Client: The patch I want an antibody to hold is awkward: arginines that repel positive charge, a loop of small polar residues with little to grip, a few tyrosines, and a proline-containing tail. It lies on the ribonuclease P protein component from Planctomycetales. How does a binder satisfy all of that at once? The sequences are these.

Target: MSQYGFPKSVRLLKPAEFSYVFEQRCSKVDSLIVVYAAYGTSSRPRLGMAVSRKFGNAVIRNRWKRSLREAFRRVQNELPRNLDLVVLPRRGASPDTIRLQSSLKKLAACNASKLSQKQPPLENPS

Starting antibody, heavy-chain and light-chain variable domains: VH: EVQLVESGGGLVQPGGSLRLSCAASGFSIYTNFIHWVRQSPGKGLEWVARILPDRDFKRYADSVKGRFTISADTSKNTAYLQMNSLRAEDTAIYYCSRILNNANFPFAYWGQGTLVTVSS VL: DIQMTQSPILLSASVGDRVTITCRASQDIGNDLAWYQQRTNGSPRLLIYSASNLQSGVPSRFSGSRSGTDFTLTISSLQPEDEADYYCQQYYSDDFTFGAGTKVEIK

Modelled complex:
């Protein structure tokens, strides 16, 4: 498997998976995107994209999806492990793949820190 | 303290069935991944299956898929491995193990193991 | 599946020696590698996780390092109680594959 691939195993596909992430109420935002996070079921980070019709027509929405996928593919090995990430565009933002790479890394790291404070790992060895 | 205790191993004929138990204490299995890992002279250490009960999540190694079923009874804080259609190559010491934590997936806690021998 | 190749298979050394064991991954796994110790009649024991992080309760003479897809476990001064089998294991992918092991014997 390519380390920069986007296989099904790194994608959130089912509505229940999205719902679980939103229910953790753990998110961070910048000028481009909102990123929600939860502890996942895989050792690798996974991506879900929530690009609703309110962000534009099909061309605009597909551009966002392609840019987010490409950004994730490029930085996935620099993201926190074991996280499910759901990403939404910000109103008025433009899908710039290079800027999205930076946003994903920063916001995922901030979410991981926030998540560990809200939901610390249970029964760690000492 | 975290402890895992396997039981239910024994001698069984090919095609037979056996159910292993993994009794956990010091933590809840509901929110923690529990794995089965086996060790044999021929194949060494081999991951078998994992469960995360709060997500209703189960996964199996290809070598056991369709024959083994992992399950949990959270009221007893116990995981199980139901092994059907057993083969000679399933002969191994079976360990249950817990990962370090939700942010780190290496196997940090191991039970003592239970021996399964599949022989005529 | 990601293959983990360990060497040597067998290592004999004296108390006090510096011992190194290597493990090579068949692809880039980042730092998602663990080292385990297993003494005779014992269960595996986590020594190192994330390639170089020492697990709680493990003596400081154990250390781990990474160079690309090559990983090294080092025992800086071998002790009698370090006689054991040692295994690497990747957890980058959810197939959780192990190396074949290295037996460390005291001369």
């Amino acid at each position: 498997m390519s380390q920069y691939g986007f296989p099904k195993s790194v994608r959130l596909l089912k509505p229940a998976e999205f719902s679980y992430v939103f229910e953790q109420r753990c998110s961070k935002v910048d000028s481009l995107i909102v990123v929600y996070a939860a502890y996942g079921t895989s050792s690798r980070p996974r991506l879900g994209m929530a690009v609703s019709r309110k962000f534009g027509n099909a061309v605009i929405r597909n551009r966002w999806k392609r840019s987010l996928r490409e950004a994730f593919r490029r930085v996935q090995n620099e993201l926190p492990r074991n996280l499910d990430l759901v990403v939404l565009p910000r109103r008025g933002a433009s899908p710039d793949t290079i800027r999205l790479q930076s946003s994903l890394k920063k916001l995922a790291a901030c979410n991981a820190s926030k998540l560990s404070q809200k939901q610390p790992p249970l029964e760690n060895p000492s | 303290e975290v402890q895992l205790v396997e039981s239910g191993g024994g001698l069984v004929q090919p095609g037979g069935s056996l159910r292993l138990s993994c009794a956990a204490s010091g933590f809840s299995i509901y929110t923690n991944f529990i794995h089965w890992v086996r060790q044999s002279p021929g194949k060494g250490l081999e991951w078998v299956a994992r469960i995360l009960p709060d997500r209703d999540f189960k996964r199996y190694a290809d070598s056991v898929k369709g024959r083994f079923t992992i399950s949990a009874d959270t009221s007893k804080n116990t995981a199980y491995l139901q092994m059907n259609s057993l083969r000679a190559e399933d002969t191994a010491i079976y360990y249950c193990s817990r990962i370090l934590n939700n942010a780190n997936f290496p196997f940090a806690y191991w039970g003592q193991g239970t021996l399964v021998t599949v022989s005529s | 599946d990601i293959q983990m190749t360990q060497s040597p298979i067998l290592l004999s050394a004296s108390v006090g020696d510096r011992v190194t064991i290597t493990c090579r991954a068949s692809q880039d796994i980042g730092n998602d590698l663990a080292w385990y110790q297993q003494r005779t009649n014992g269960s595996p024991r986590l020594l190192i996780y994330s390639a170089s992080n020492l697990q709680s309760g493990v003596p400081s003479r154990f250390s781990g390092s990474r160079s690309g897809t090559d990983f090294t476990l080092t025992i800086s001064s071998l002790q009698p109680e370090d006689e054991a089998d040692y295994y690497c294991q990747q957890y980058y992918s959810d197939d959780f594959t192990f190396g074949a092991g290295t037996k460390v014997e005291i001369k």

Consultant: Numbering runs straight along each chain. Bear in mind that the structures, and every gain or loss in binding, are computed; no experiment stands behind them. In the starting model, heavy-chain R55 and F57 meet the target around Y20, Y39 and T41, heavy-chain F105 covers S42, S43 and N82, and light-chain D32 and D94 face R81 and the serines.

Client: Take the first mutant, heavy-chain F27R + R55L. What happens?

Consultant: It comes out far behind in the prediction, so the starting design remains the current lead. F27, in CDR-H1, has no steady target contact. R55, in CDR-H2, does a great deal: it forms a salt bridge with target D84, hydrogen-bonds to the backbone of Y39 and packs against Y20 and T41, despite sitting near the like-charged R46. The mutant has no reliable modelled pose, so its new contacts can't be read. A likely factor is that leucine has no charge to offer D84, though F27R changes at the same time.

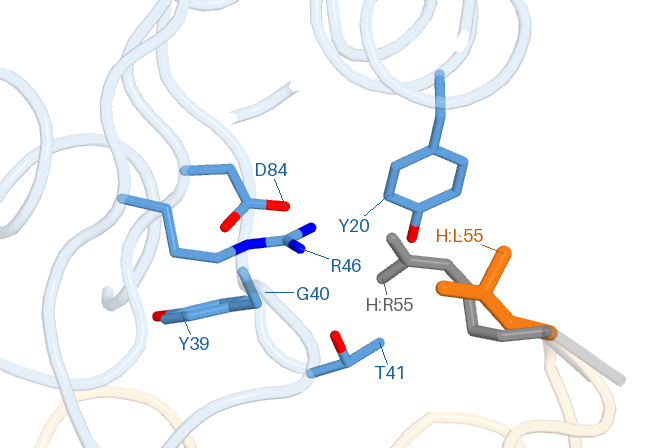
Heavy-chain R55L, with the old side chain in gray, the new one in orange and target residues Y20, Y39, T41, R46 and D84 among those in blue. These views use one predicted model apiece and draw its polar contacts as dashes; the discussion ignores those that don't recur across predictions.

Client: Next, heavy-chain F57M + F105L, which alters two phenylalanines in different loops.

Consultant: Far behind again, and the current lead stays put. F57 in CDR-H2 packs on target T41, while F105 in CDR-H3 lies over S42, S43 and N82. Both mutations replace an aromatic ring with a flexible aliphatic chain, which probably covers these small polar residues less well. The model settles on no dependable pose, and the pair can't be split.

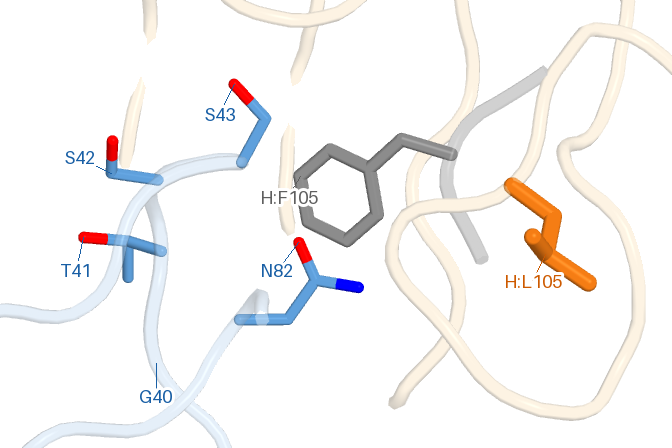
Heavy-chain F105L, laid onto the earlier design's pose, near target residues T41, S42, S43 and N82.

Client: What if position 57 becomes leucine instead, in heavy-chain F57L + R98P?

Consultant: This mutant comes out behind in the prediction, and isn't carried forward. F57 has its packing on T41 to lose; R98, in CDR-H3, only grazes target L122, E123 and P125. Leucine is greasy but not aromatic, and proline removes a charge and stiffens the loop, so either mutation could contribute. With the pose uncertain, the contacts can't say which.

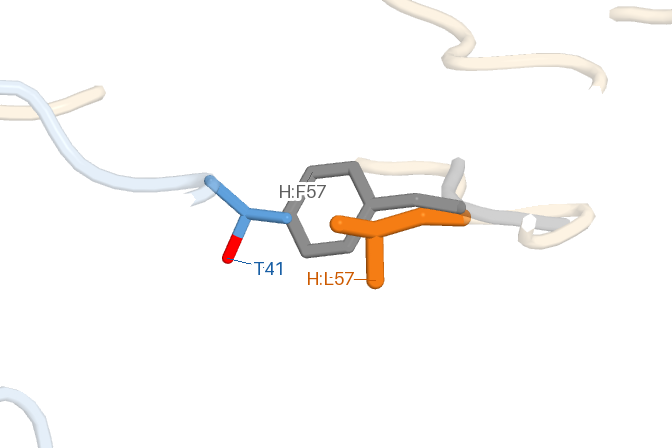
Heavy-chain F57L, laid onto the earlier design's pose, beside target residue T41.

Client: Now two CDR-H3 positions at the edge: heavy-chain N104S + Y109H.

Consultant: Level with the current lead in the prediction, so the lead is unchanged. N104 makes only slight contact with target N82, and serine does the same. Y109 brushes E123, and histidine has no steady contact. Elsewhere, light-chain D32 now packs on R81 and light-chain Y92 hydrogen-bonds to R44, yet no net gain is predicted. Small changes to such marginal contacts may simply matter little.

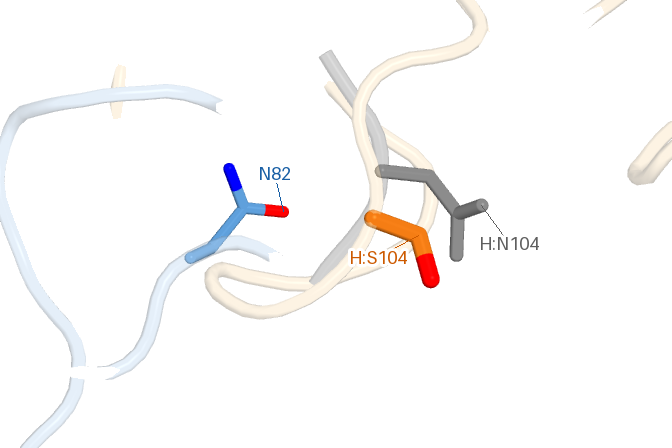
Heavy-chain N104S, with target residue N82.

Client: Consider heavy-chain D54E + light-chain G30L. Neither original residue has a steady target contact.

Consultant: The prediction puts this one ahead, and it becomes the current lead. In CDR-H2, E54 hydrogen-bonds to target Y20 and packs against it. Glutamate keeps aspartate's negative charge but is longer, which plausibly lets it reach the tyrosine. In CDR-L1, L30 supplies a side chain where glycine had none, and it packs on N77. Both mutations add contacts, so the credit is shared.

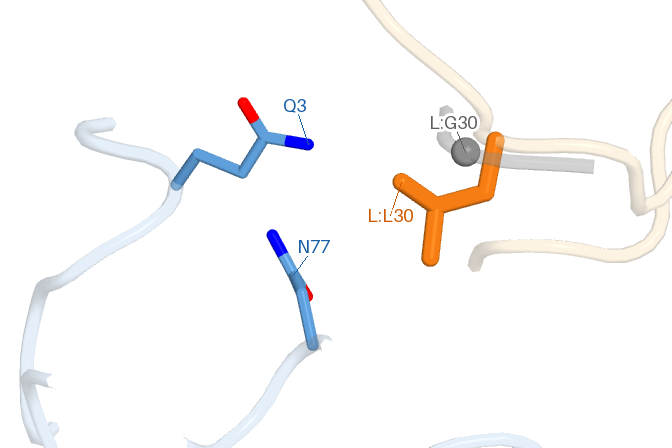
Light-chain G30L, with target residues Q3 and N77.

Client: On that lead, try heavy-chain F57V + light-chain D94S.

Consultant: Behind in the prediction, so E54 and L30 continue without these additions. V57 still packs on target T41, but it is smaller and has no ring. In CDR-L3, D94 hydrogen-bonds to S42 and S43, including the backbone of S43, and packs on S42. Serine is shorter and uncharged, and only skims the two target serines. That weakened contact is the clearest visible loss, although F57V may also contribute.

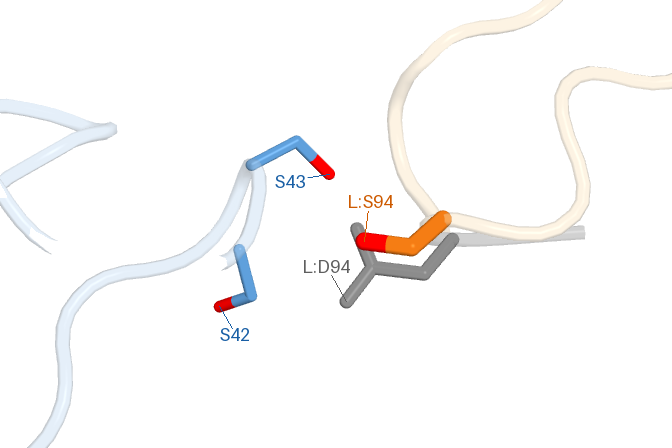
Light-chain D94S, with target residues S42 and S43.

Client: Heavy-chain R55F + N102S puts an aromatic at the arginine position. How does it fare?

Consultant: It falls far behind in the prediction, and the current lead holds. Phenylalanine is large enough to pack, but it can't replace R55's salt bridge with D84, which may be the costly part. N102, in CDR-H3, packs on target Y39 and makes a hydrogen bond to N82 through its own backbone, so N102S could matter too. No trustworthy pose shows what replaces these contacts.

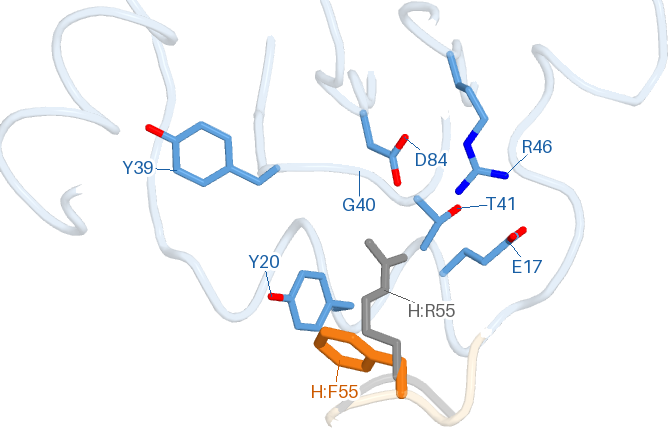
Heavy-chain R55F, laid onto the earlier design's pose, near target residues Y20, Y39, T41, R46 and D84.

Client: Heavy-chain E54S + F105Q revisits a mutation already in the lead and trims another aromatic. What then?

Consultant: There is no real difference in the prediction, and the current lead is kept. S54 merely touches target Y20, losing E54's hydrogen bond and packing. Q105 still packs on N82 but no longer on S43. Those losses look as though they should cost something, and the contacts don't explain why they don't. This tempers any claim that E54 is essential.

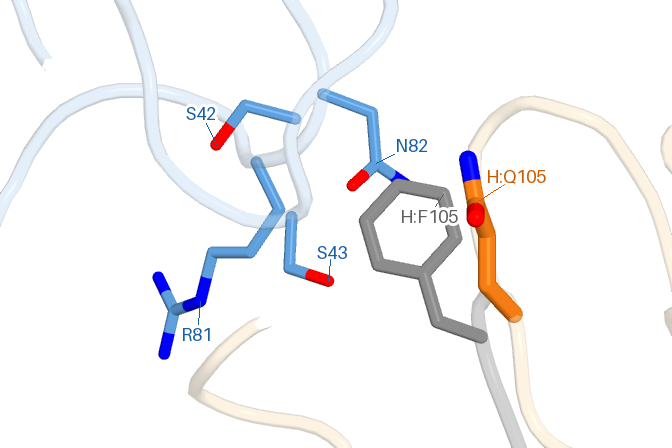
Heavy-chain F105Q, with target residues S42, S43, R81 and N82.

Client: And heavy-chain F57L + light-chain D94A?

Consultant: That mutant lands far behind in the prediction; nothing is carried forward. It removes the ring over target T41 and the acid that hydrogen-bonds to S42 and S43. Alanine has no polar side-chain group with which to form those bonds, a probable part of the loss. The modelled pose is unreliable, and the two mutations can't be separated.

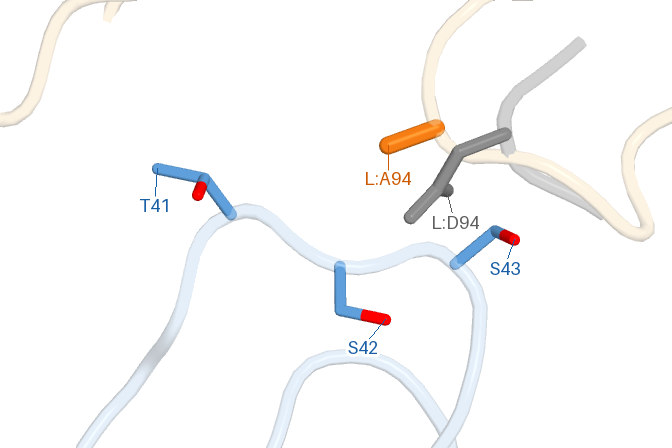
Light-chain D94A, with target residues T41, S42 and S43.

Client: Would a polar side chain suit position 57, as in heavy-chain F57Q + A103V?

Consultant: Not here: the mutant comes out behind in the prediction, and the current lead remains. Q57 still packs on target T41, and V103, in CDR-H3, lightly touches Y39, R81 and N82 where A103 touched only Y39. The listed contacts therefore don't account for the drop. Loss of the aromatic ring is one possible reason, but A103V isn't cleared.

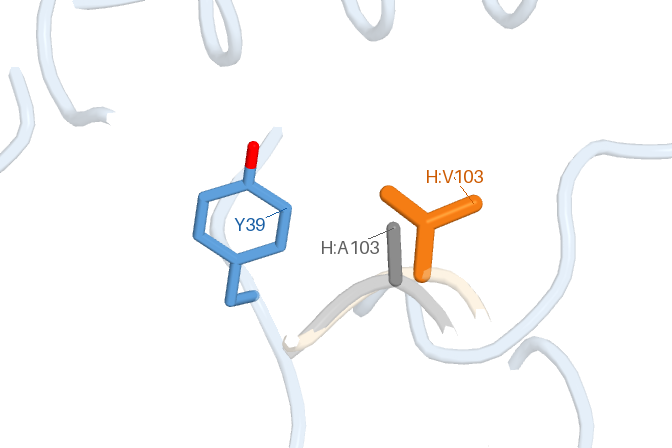
Heavy-chain A103V, with target residue Y39.

Client: Next is heavy-chain F27I + light-chain Y91K.

Consultant: The two designs come out even in the prediction, so the lead doesn't change. Position 27 has no steady target contact before or after. In CDR-L3, Y91 only brushes S43, while K91 hydrogen-bonds to it through its backbone. The pose also shifts: heavy-chain N102 loses its backbone bond to N82, and light-chain Y92 loses its bonds to S43 and N77. Gains and losses may roughly cancel.

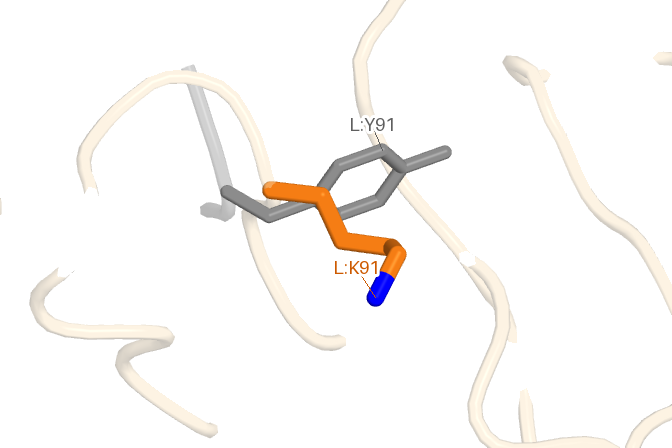
Light-chain Y91K, with no target residue close enough to be drawn.

Client: What about heavy-chain N102K + light-chain Q55L?

Consultant: This pair comes out ahead in the prediction and is the new current lead. K102 keeps the packing on target Y39 but gives up N102's backbone hydrogen bond to N82. In CDR-L2, Q55 has no steady contact, whereas L55 packs on P125 in the tail, and neighboring S56 gains a backbone hydrogen bond to N124. A greasy leucine against proline is a sensible match and may help, but N102K isn't tested separately.

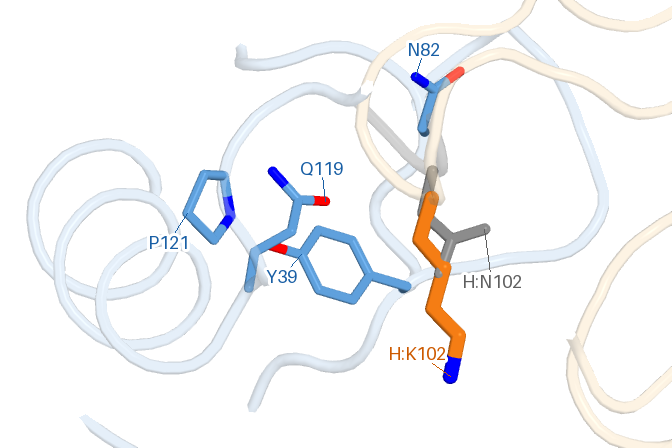
Heavy-chain N102K, with target residues Y39, N82, Q119 and P121.

Client: Light-chain D32W + D94S trades one acid for a large aromatic and the other for serine. Does the extra surface pay?

Consultant: No, the prediction places it far behind, and the current lead stands. D32, in CDR-L1, forms salt bridges with target R44 and R81. W32 packs broadly over S43, R44, P45 and R81 but carries no charge, and S94 loses steady contact altogether. Light-chain S50 gains a hydrogen bond to R81, evidently without making up the difference. Losing two negative charges beside arginines is a reasonable explanation, shared between the mutations.

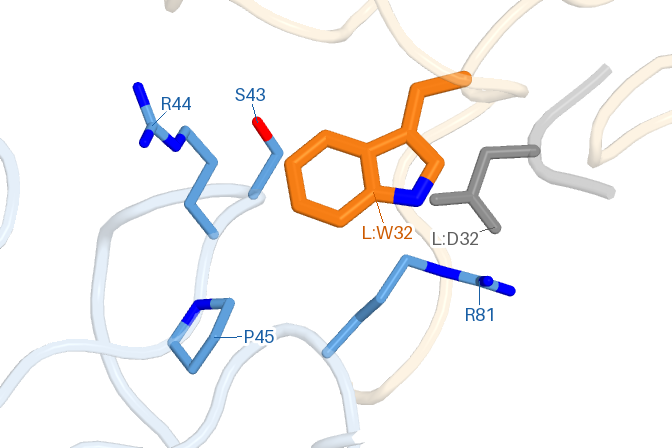
Light-chain D32W, with target residues S43, R44, P45 and R81.

Client: Heavy-chain R55L + F57Q changes both CDR-H2 anchors together. And the result?

Consultant: Far behind in the prediction, leaving the current lead as it was. The mutations take away the positive charge that meets target D84 and the ring that packs on T41. Leucine and glutamine replace neither feature, which fits the drop, but the pose is too uncertain to divide the blame.

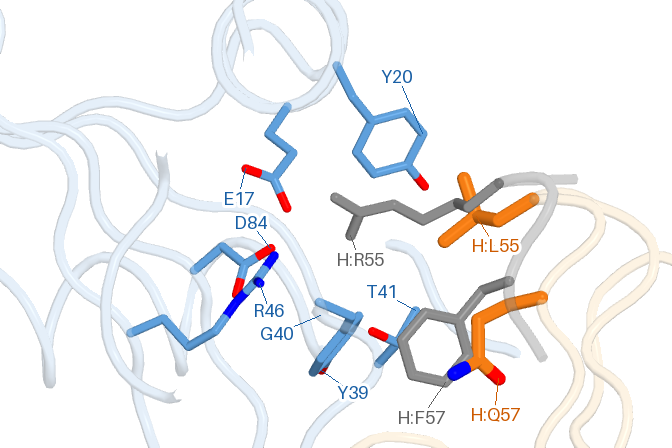
Heavy-chain R55L + F57Q, with target residues Y20, Y39, T41, R46 and D84.

Client: Now enlarge one aromatic and remove another: heavy-chain F105W + F107L.

Consultant: It moves ahead in the prediction and takes over as the current lead. W105 keeps F105's packing on target S42, S43 and N82 and extends it to T41. A103 now packs on Y39, while heavy-chain R50 loses its hydrogen bond to the backbone of T41. Position 107 has no steady contact either way. Tryptophan's larger aromatic surface probably helps, though F107L comes with it.

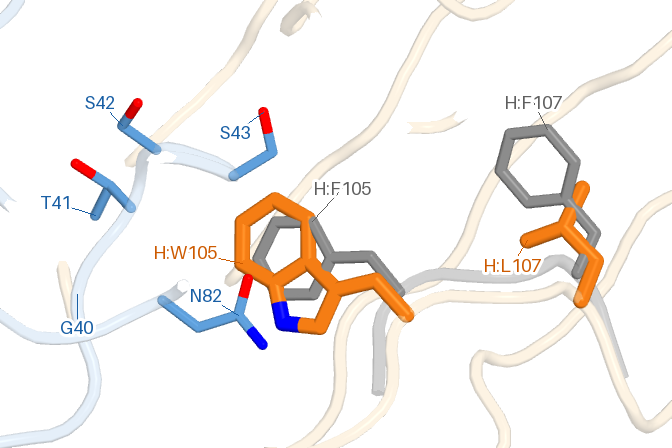
Heavy-chain F105W + F107L, with target residues T41, S42, S43 and N82.

Client: Then light-chain L30N + D94E, which keeps the acid but lengthens it?

Consultant: Behind in the prediction, so both mutations are dropped. N30 swaps L30's packing on target N77 for a side-chain hydrogen bond to that residue's backbone. E94 retains the same kinds of contact with S42 and S43 that D94 has. The contacts don't settle the matter; lost hydrophobic packing at position 30 is one possibility, and glutamate's extra length another.

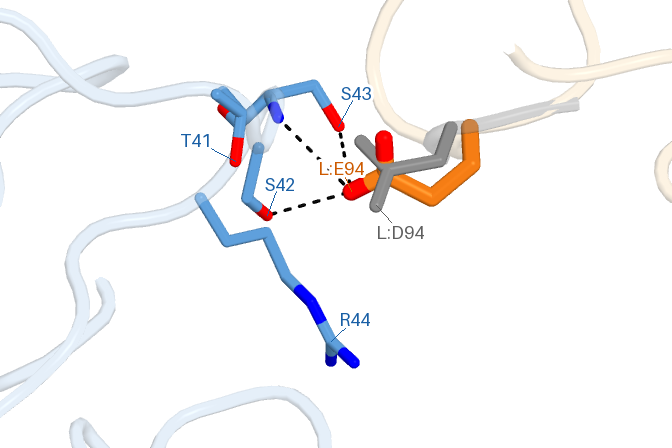
Light-chain D94E, with target residues T41, S42, S43 and R44.

Client: Which design does that leave on top?

Consultant: The best is the lead carrying heavy-chain D54E + N102K + F105W + F107L and light-chain G30L + Q55L. It comes out far ahead of the starting antibody in the prediction, with a confident modelled interface.

Final antibody: VH: EVQLVESGGGLVQPGGSLRLSCAASGFSIYTNFIHWVRQSPGKGLEWVARILPERDFKRYADSVKGRFTISADTSKNTAYLQMNSLRAEDTAIYYCSRILNKANWPLAYWGQGTLVTVSS VL: DIQMTQSPILLSASVGDRVTITCRASQDILNDLAWYQQRTNGSPRLLIYSASNLLSGVPSRFSGSRSGTDFTLTISSLQPEDEADYYCQQYYSDDFTFGAGTKVEIK

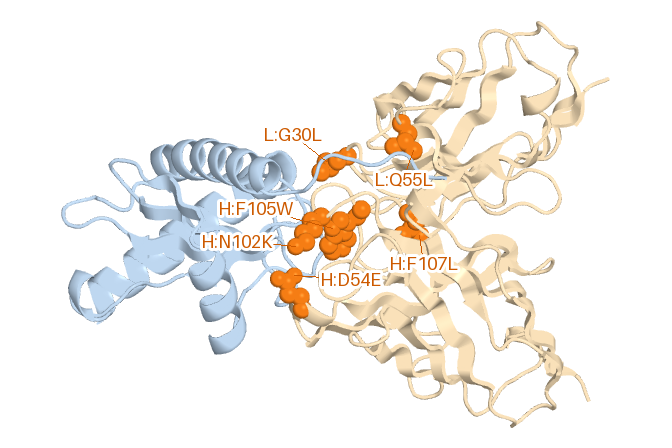
The whole final complex, with the target in pale blue, the antibody in pale orange and the side chains that differ from the start as orange spheres.

Client: So what does this target want from a binder?

Consultant: The predictions favor an arginine at heavy-chain 55, facing D84, Y20 and the Y39 backbone; the uncharged replacements tried, leucine and phenylalanine, all sit in mutants that fall far behind. They favor phenylalanine at heavy-chain 57 over T41: methionine, leucine, valine and glutamine all appear in losing mutants, though always with a partner mutation. At heavy-chain 105, a broad aromatic looks best, with tryptophan in a winning pair, yet glutamine came out level in one mutant, so the demand isn't absolute.

On the light chain, keep aspartate at 94 for S42 and S43; serine, alanine and even glutamate appear only in losing mutants. An acid at 32 suits R81, and the one attempt to replace it, alongside D94S, fares badly. Leucines at 30 and 55 add packing on N77 and P125, and both arrive in winning pairs. Heavy-chain K102 also arrives in one, packing on Y39. Glutamate at heavy-chain 54 can engage Y20, but seems negotiable.

What to avoid, then, is giving up charge opposite D84 or the arginines, or aromatic cover over T41, in exchange for generic bulk. Because the mutations came in pairs, these remain predicted preferences, and single mutants would be needed to separate them.